The target is a heme-binding protein from Pseudomonadota. The site in question is a stretch of short helices and adjoining loops, where hydrophobic side chains lie among polar and charged ones.

Target sequence: MRDTKVLTLNDVKKIAAAAEQEALKNNWAVTIAICDAGGHALWMQRMDGAPMMSATVAPEKARTCVLSGGKPSKVFEDMVNNGRFAALSMPITPLEGGEPILVDGLVIGAVGVSGVKAPEDAQIARAGIAAL

The starting design is a minibinder of 93 residues: SSRNYKAKVYKASELEDVYKNDNDPSDFKYEAELYDPSGRVVAAMVVTPDNRYQILIFDEEGNIDALISRRSAGPLTKAEVDRIIRAAYDGYQ

Structure prediction before any mutation:
Amino acid sequence: MRDTKVLTLNDVKKIAAAAEQEALKNNWAVTIAICDAGGHALWMQRMDGAPMMSATVAPEKARTCVLSGGKPSKVFEDMVNNGRFAALSMPITPLEGGEPILVDGLVIGAVGVSGVKAPEDAQIARAGIAAL
Amino acid sequence: SSRNYKAKVYKASELEDVYKNDNDPSDFKYEAELYDPSGRVVAAMVVTPDNRYQILIFDEEGNIDALISRRSAGPLTKAEVDRIIRAAYDGYQ
Repeated sequence: MRDTKVLTLNDVKKIAAAAEQEALKNNWAVTIAICDAGGHALWMQRMDGAPMMSATVAPEKARTCVLSGGKPSKVFEDMVNNGRFAALSMPITPLEGGEPILVDGLVIGAVGVSGVKAPEDAQIARAGIAAL
Repeated sequence: SSRNYKAKVYKASELEDVYKNDNDPSDFKYEAELYDPSGRVVAAMVVTPDNRYQILIFDEEGNIDALISRRSAGPLTKAEVDRIIRAAYDGYQ
């Protein structure tokens, strides 16, 4: 058996606050979702003005990161864009904006963001993670 | 309308050589692509063994423009996969 870190609610609040601040700084309205290592919800936040679909897509981007063993969701978008359509058979959402939370090479959770352009979604997620 | 577009529908066994050196897990029953008359891929679809399917619609630059996720009530045939990818593309336009 191997020791690992577990996100606390305090950690989650730090991540969410930093992600929200990055979105506000850029006048972006998004959904921010944070999941644990099993892909279960720790945080869901839809900012005013975020598209309704972002509430479904953001947690799917986060879950993709933990199910893939710590790959950002962009990895699967790139697979599809390079013609590897069999990537769609995996239980993943192949849309950039999901970023893993890694400690000592282990995935302990993820942040998924949706509501603006895919690189901007990912930028918000990374800003949240950087606050840990 | 995608009436004169070309759909290519493959069973997983027909693509073994394409994916034989791929280290990423994939478990699918069908892969399909829809091509416009110029030969550009405009949609892609994968059906998993549990009859779930995802469809991507691409824009003129080749970027993902839409993702559709559904489950069929039962097993799909190649002809049904052909109809589904075309209907999804046509309905998105």

All structures and effects described here come from computation, and none from experiment. Each trial compares a variant with the working design, the best so far. Mutations are always in the binder.

Trial 1 introduces p.Ser26Phe in a loop, and the variant is predicted to be a far better binder than the starting design. Serine only grazes target Arg84, Ala86 and Ser89, whereas phenylalanine lies against Ala86, Ala87 and Met90. The ring probably buries a nonpolar patch that serine is too small to cover. This variant becomes the working design.

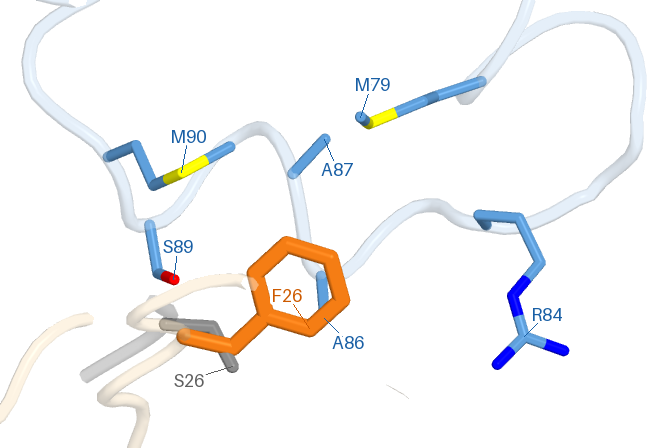
The p.Ser26Phe site, with the old side chain gray, the new one orange, and target residues including Ala86, Ala87 and Met90 blue. Only one of the repeated predictions is pictured each time, with dashes for its possible hydrogen bonds; the description keeps to bonds found in a majority of the models.

In trial 2, the binder bearing p.Gln54Leu, in strand 4, is modelled to hold the target about as well as the working design. Glutamine hydrogen-bonds to the backbone of target Leu88, which leucine merely brushes. New contacts elsewhere, including binder Leu67 with target Pro94, may offset the lost bond. Gln54 stays.

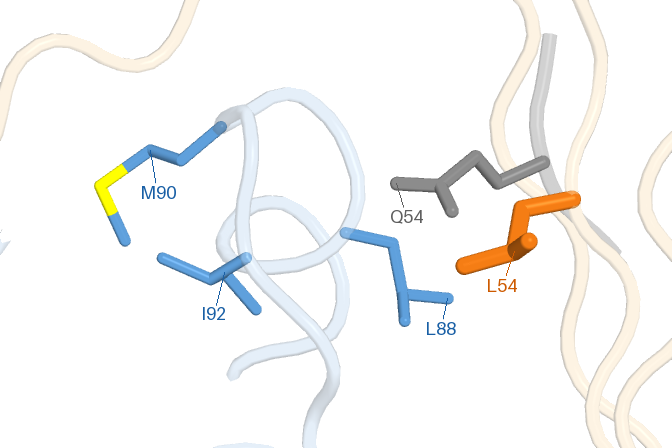
The p.Gln54Leu site with target Leu88, Met90 and Ile92.

For the loop mutation p.Asp27Asn in trial 3, we expect binding on par with the working design's. Both residues hydrogen-bond to target Ser89 through their own backbone, which would explain why removing the charge matters little. Asp27 is retained.

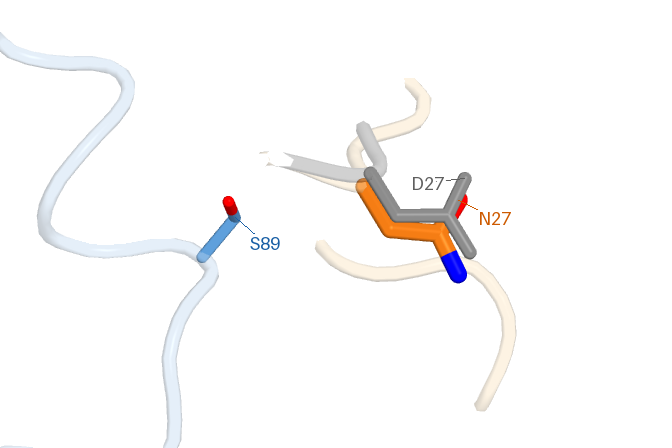
The p.Asp27Asn site with target Ser89.

Applied to the same loop in trial 4, p.Asp24Tyr favors predicted binding. Aspartate forms a salt bridge with target Lys71 and touches Met90. Tyrosine gives up the bridge but rests against Lys71, Phe76, Met79 and Met90. This largely hydrophobic neighborhood may suit an uncharged residue better than a carboxylate. The mutation is carried forward.

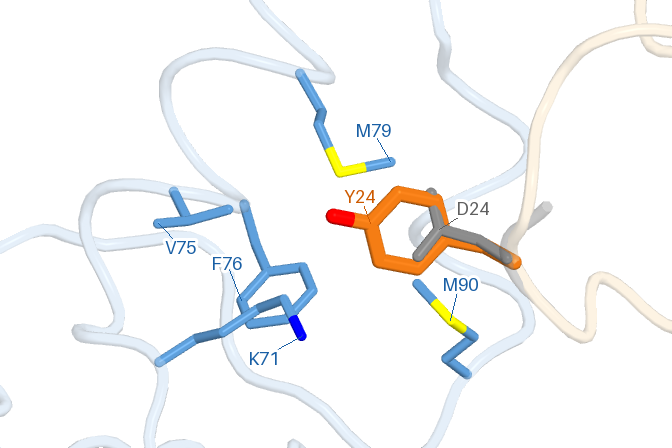
The p.Asp24Tyr site with target Lys71, Phe76, Met79 and Met90.

Trial 5 tests p.Asn63Lys, which is computed to be neutral for binding. Neither residue makes a lasting contact with the target from this loop position, and the mutation is set aside.

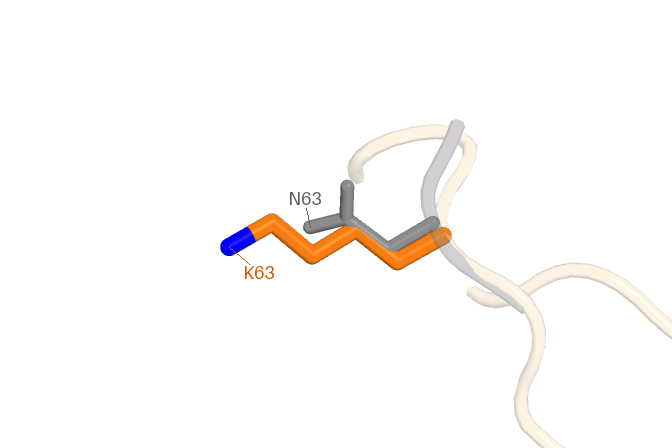
The p.Asn63Lys site, with no target residue near enough to draw.

Trial 6, p.Phe28Tyr, is a predicted setback. Either ring at this loop position meets target Ala86. Elsewhere, binder Val18 loses its backbone hydrogen bond to target Arg84 and binder Phe26 loses a contact with target Met79, although binder Glu31 gains a bond to the target backbone. The added hydroxyl may shift how the loop sits. Phe28 stays.

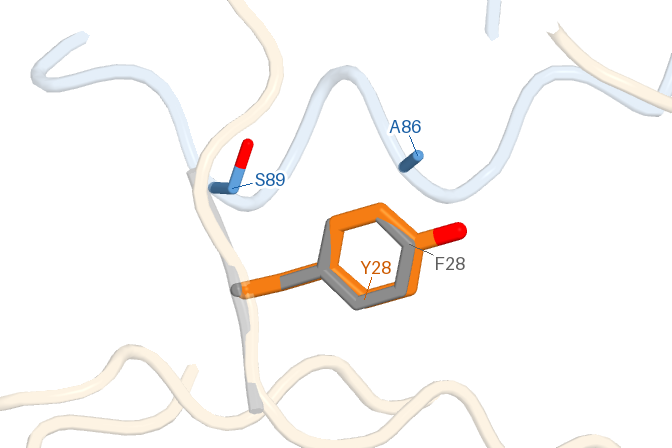
The p.Phe28Tyr site with target Ala86 and Ser89.

In trial 7, the p.Gly62Ser variant is predicted to be about as good a binder as the working design. Glycine and serine alike only skim target Asn81 from their loop, so the added side chain appears to offer little. Gly62 is kept.

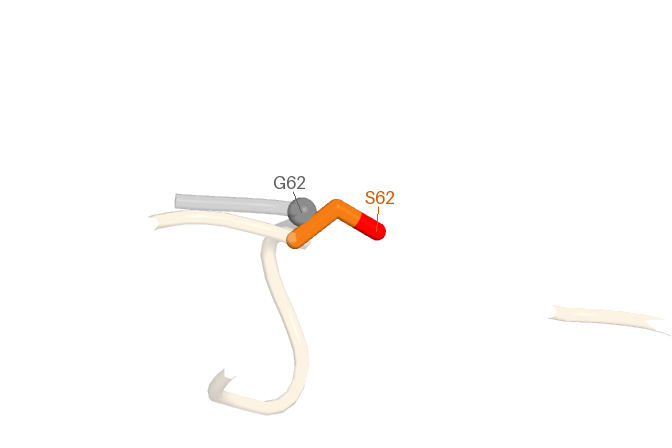
The p.Gly62Ser site, with no target residue within drawing range.

The binder bearing p.Asp17Glu, in trial 8, is expected to stick about as well as the working design. This helix 1 mutation lengthens the side chain and preserves its charge, but neither version steadily engages the target. It is not adopted.

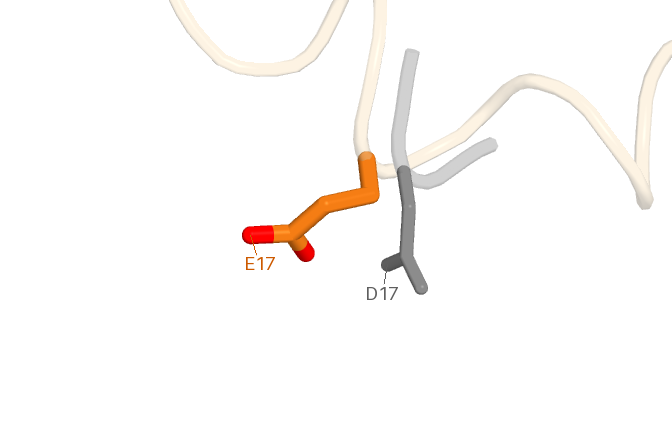
The p.Asp17Glu site, with no target residue close enough to show.

For p.Phe26Thr in trial 9, we expect weaker binding than the working design's. Phenylalanine here spans target Met79, Ala86, Ala87 and Met90, while threonine reaches only Ala86. The short, polar side chain presumably leaves the patch exposed, and Phe26 remains.

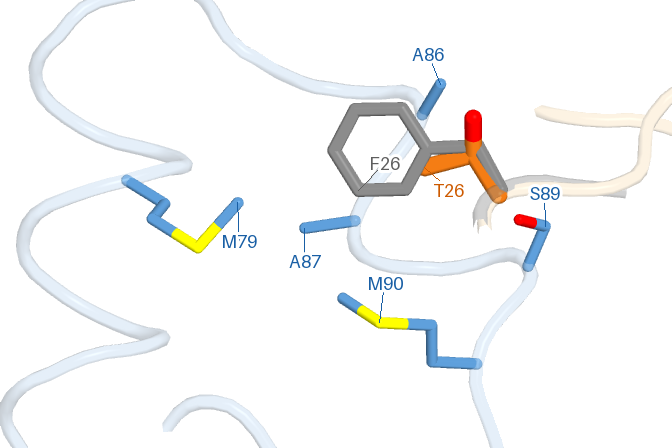
The p.Phe26Thr site with target Met79, Ala86, Ala87 and Met90.

In trial 10, p.Phe26Ala disfavors predicted binding. Alanine also keeps only the contact with target Ala86, and binder Tyr24 trades target Phe76 for Ala87. Taken with serine and threonine, this suggests that position 26 needs bulk, since a small side chain falls short whether polar or not. Phe26 again remains.

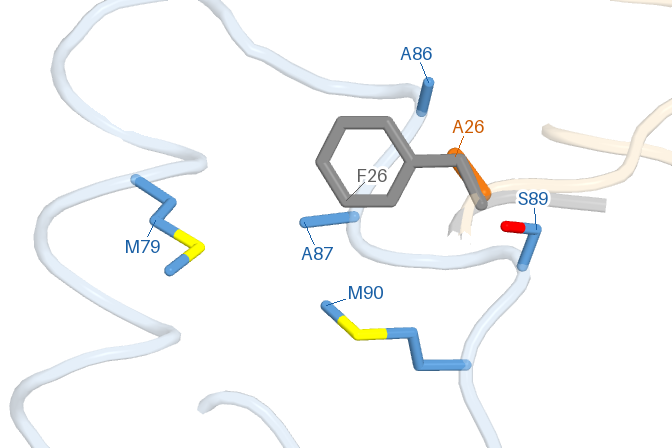
The p.Phe26Ala site with target Met79, Ala86, Ala87 and Met90.

Trial 11 combines p.Glu33Ile, p.Leu56Ala and p.Asn63Lys, which together are computed to benefit binding. In strand 2, isoleucine takes over glutamate's contact with target Phe85, plausibly giving that ring a more compatible, nonpolar neighbor. In strand 4, alanine keeps leucine's contact with target Leu88 but loses Val80. Binder Lys63 now touches target Asn81, where asparagine had no stable partner.

The surroundings adjust too. Binder Gln54 gains a hydrogen bond to the backbone of target Ile92, the backbone of binder Ile64 bonds to target Asn81, and binder Leu67 meets target Pro94. Binder Val18 and Tyr19 release target Arg84, and binder Tyr24 releases target Met90. No single mutation can take the credit, although p.Asn63Lys alone was neutral. All three enter the working design.

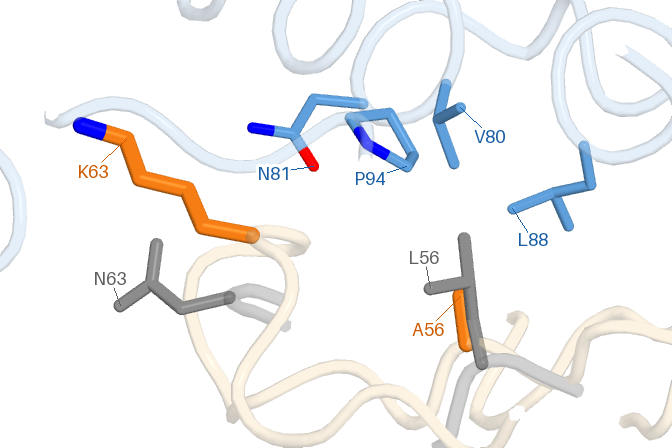
The p.Leu56Ala and p.Asn63Lys sites with target Val80, Asn81, Leu88 and Pro94.

Trial 12, p.Arg83Glu, amounts to a neutral change in the prediction. Neither residue at this helix 2 position holds a contact with the target, which fits the indifference to charge reversal. The binder keeps Arg83.

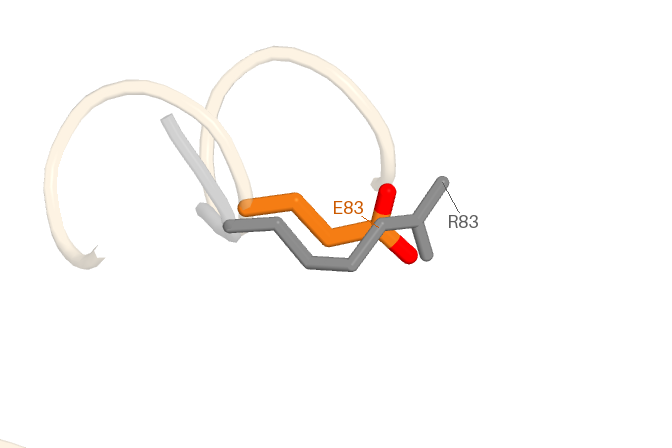
The p.Arg83Glu site, with no target residue near enough to appear.

Trial 13 joins p.Ala44Ser, p.Val46Leu and p.Phe58Tyr, and the variant is predicted to be a far worse binder. In the working design, all three positions, on strands 3 and 4, touch target Phe85. Binder Val46 also meets target Leu88 and Ser89, and binder Phe58 meets target Val80. The variant cannot be placed reliably on the target, so its contacts are unknown. Added bulk and hydroxyl groups may disrupt a close hydrophobic fit, but no one mutation can be blamed. None is kept.

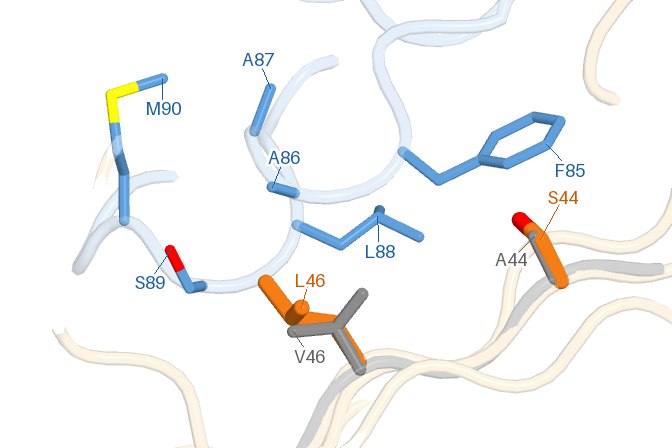
The p.Val46Leu and p.Ala44Ser sites, overlaid on the working design's pose, with target residues including Phe85, Leu88 and Ser89.

In trial 14, the binder bearing p.Glu31Tyr, in strand 2, is modelled to stick about as well as the working design. Tyrosine preserves glutamate's contact with target Phe85 and adds Ala86. However, binder Tyr19 loses its contact with target Ala86 and its hydrogen bonds to the backbone of Phe85 and Ala86. Gain and loss may cancel, and Glu31 stays.

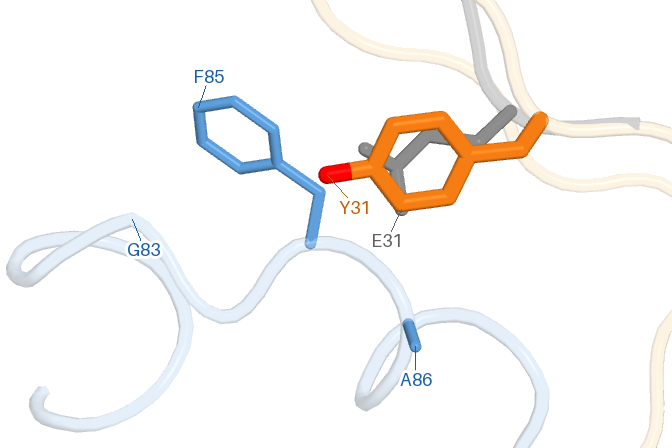
The p.Glu31Tyr site with target Gly83, Phe85 and Ala86.

Applied in trial 15, p.Ala44Phe strongly disfavors predicted binding. Like alanine, the new ring touches target Phe85, but binder Tyr19 loses its bonds to the target backbone and binder Tyr24 parts from target Phe76. Alanine probably leaves room for Phe85, so filling that space may displace the target. Ala44 is retained.

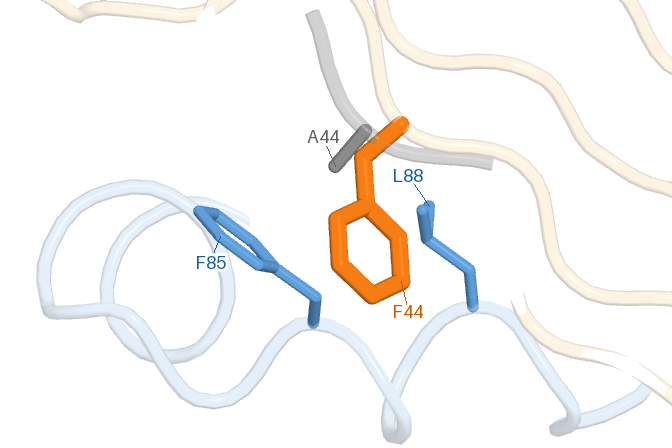
The p.Ala44Phe site with target Phe85 and Leu88.

Trial 16 makes p.Tyr24Ala, which is expected to be neutral for binding. Tyrosine's contacts with target Phe76 and Met79 vanish, while binder Val18 and Tyr19 regain target Arg84. These may compensate, or the gain in trial 4 may owe more to removing aspartate than to adding a ring. The working design has changed in between, so the question stays open. Tyr24 is kept.

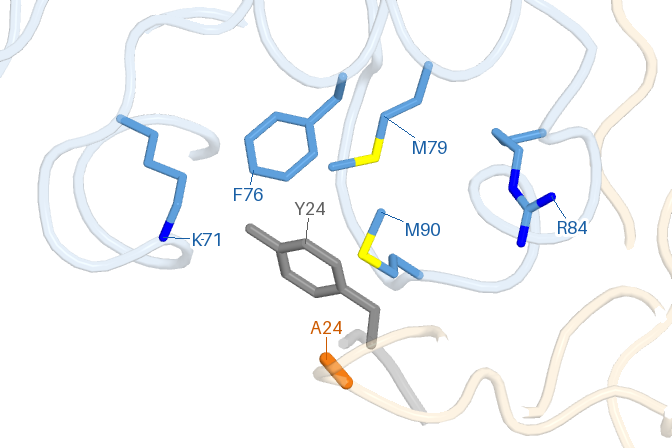
The p.Tyr24Ala site with target residues including Phe76, Met79 and Arg84.

Trial 17, p.Ile64Asn, is a predicted setback. The backbone hydrogen bond from this loop position to target Asn81 survives, but isoleucine's contacts with target Val80 and Leu95 are lost, as is that of binder Lys63 with Asn81. A polar amide seems a poor substitute beside these aliphatic side chains, and Ile64 stays.

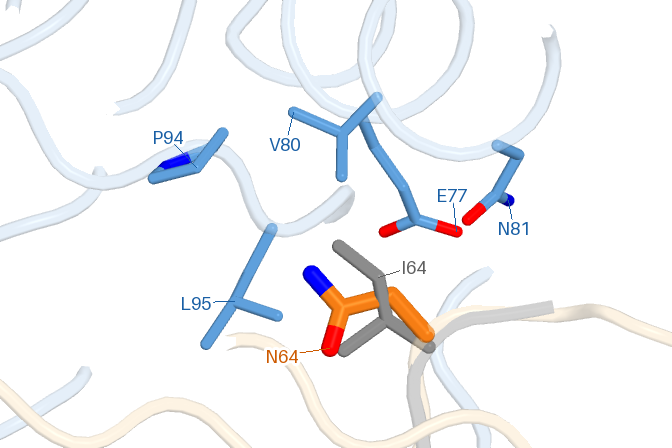
The p.Ile64Asn site with target residues including Val80, Asn81 and Leu95.

The best design of the series is therefore that of trial 11, carrying p.Asp24Tyr, p.Ser26Phe, p.Glu33Ile, p.Leu56Ala and p.Asn63Lys. It is predicted to bind far better than the start, and its interface is modelled with confidence.

Final sequence: SSRNYKAKVYKASELEDVYKNDNYPFDFKYEAILYDPSGRVVAAMVVTPDNRYQIAIFDEEGKIDALISRRSAGPLTKAEVDRIIRAAYDGYQ

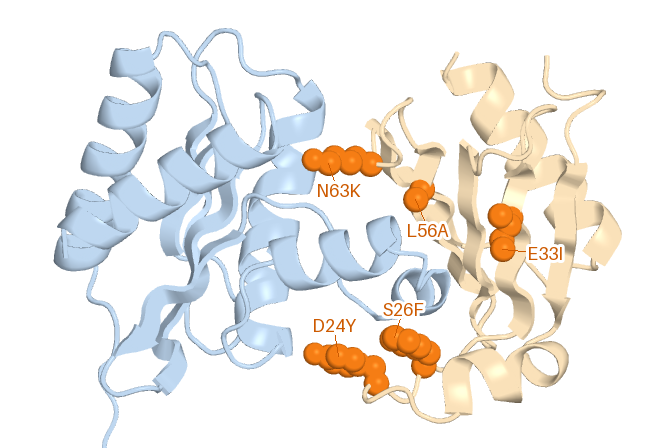
The whole final complex, with the target pale blue, the binder pale orange, and side chains that differ from the start as orange spheres.

Against this target, the predictions favor two main areas of hydrophobic contact. In the binder's loop, a large nonpolar residue such as Phe26 covers target Ala86, Ala87 and Met90, with phenylalanine preferred to tyrosine at position 28. Position 24 appears to suit an uncharged residue, which need not be large. On the binder's sheet, Ile33, Val46, Phe58 and a small Ala44 accommodate target Phe85, while Val46 and Ala56 meet target Leu88. The support for Ile33 and Ala56 comes only from a combined trial.

Beside these areas, the predictions favor an aliphatic residue at binder position 64, against target Val80 and Leu95. Binder Tyr19 and Gln54 supply hydrogen bonds to the target backbone, though these can be traded for other contacts. The changes to avoid are a small residue at 26, a bulky one at 44, a polar one at 64, and bulk and polarity added together around target Phe85.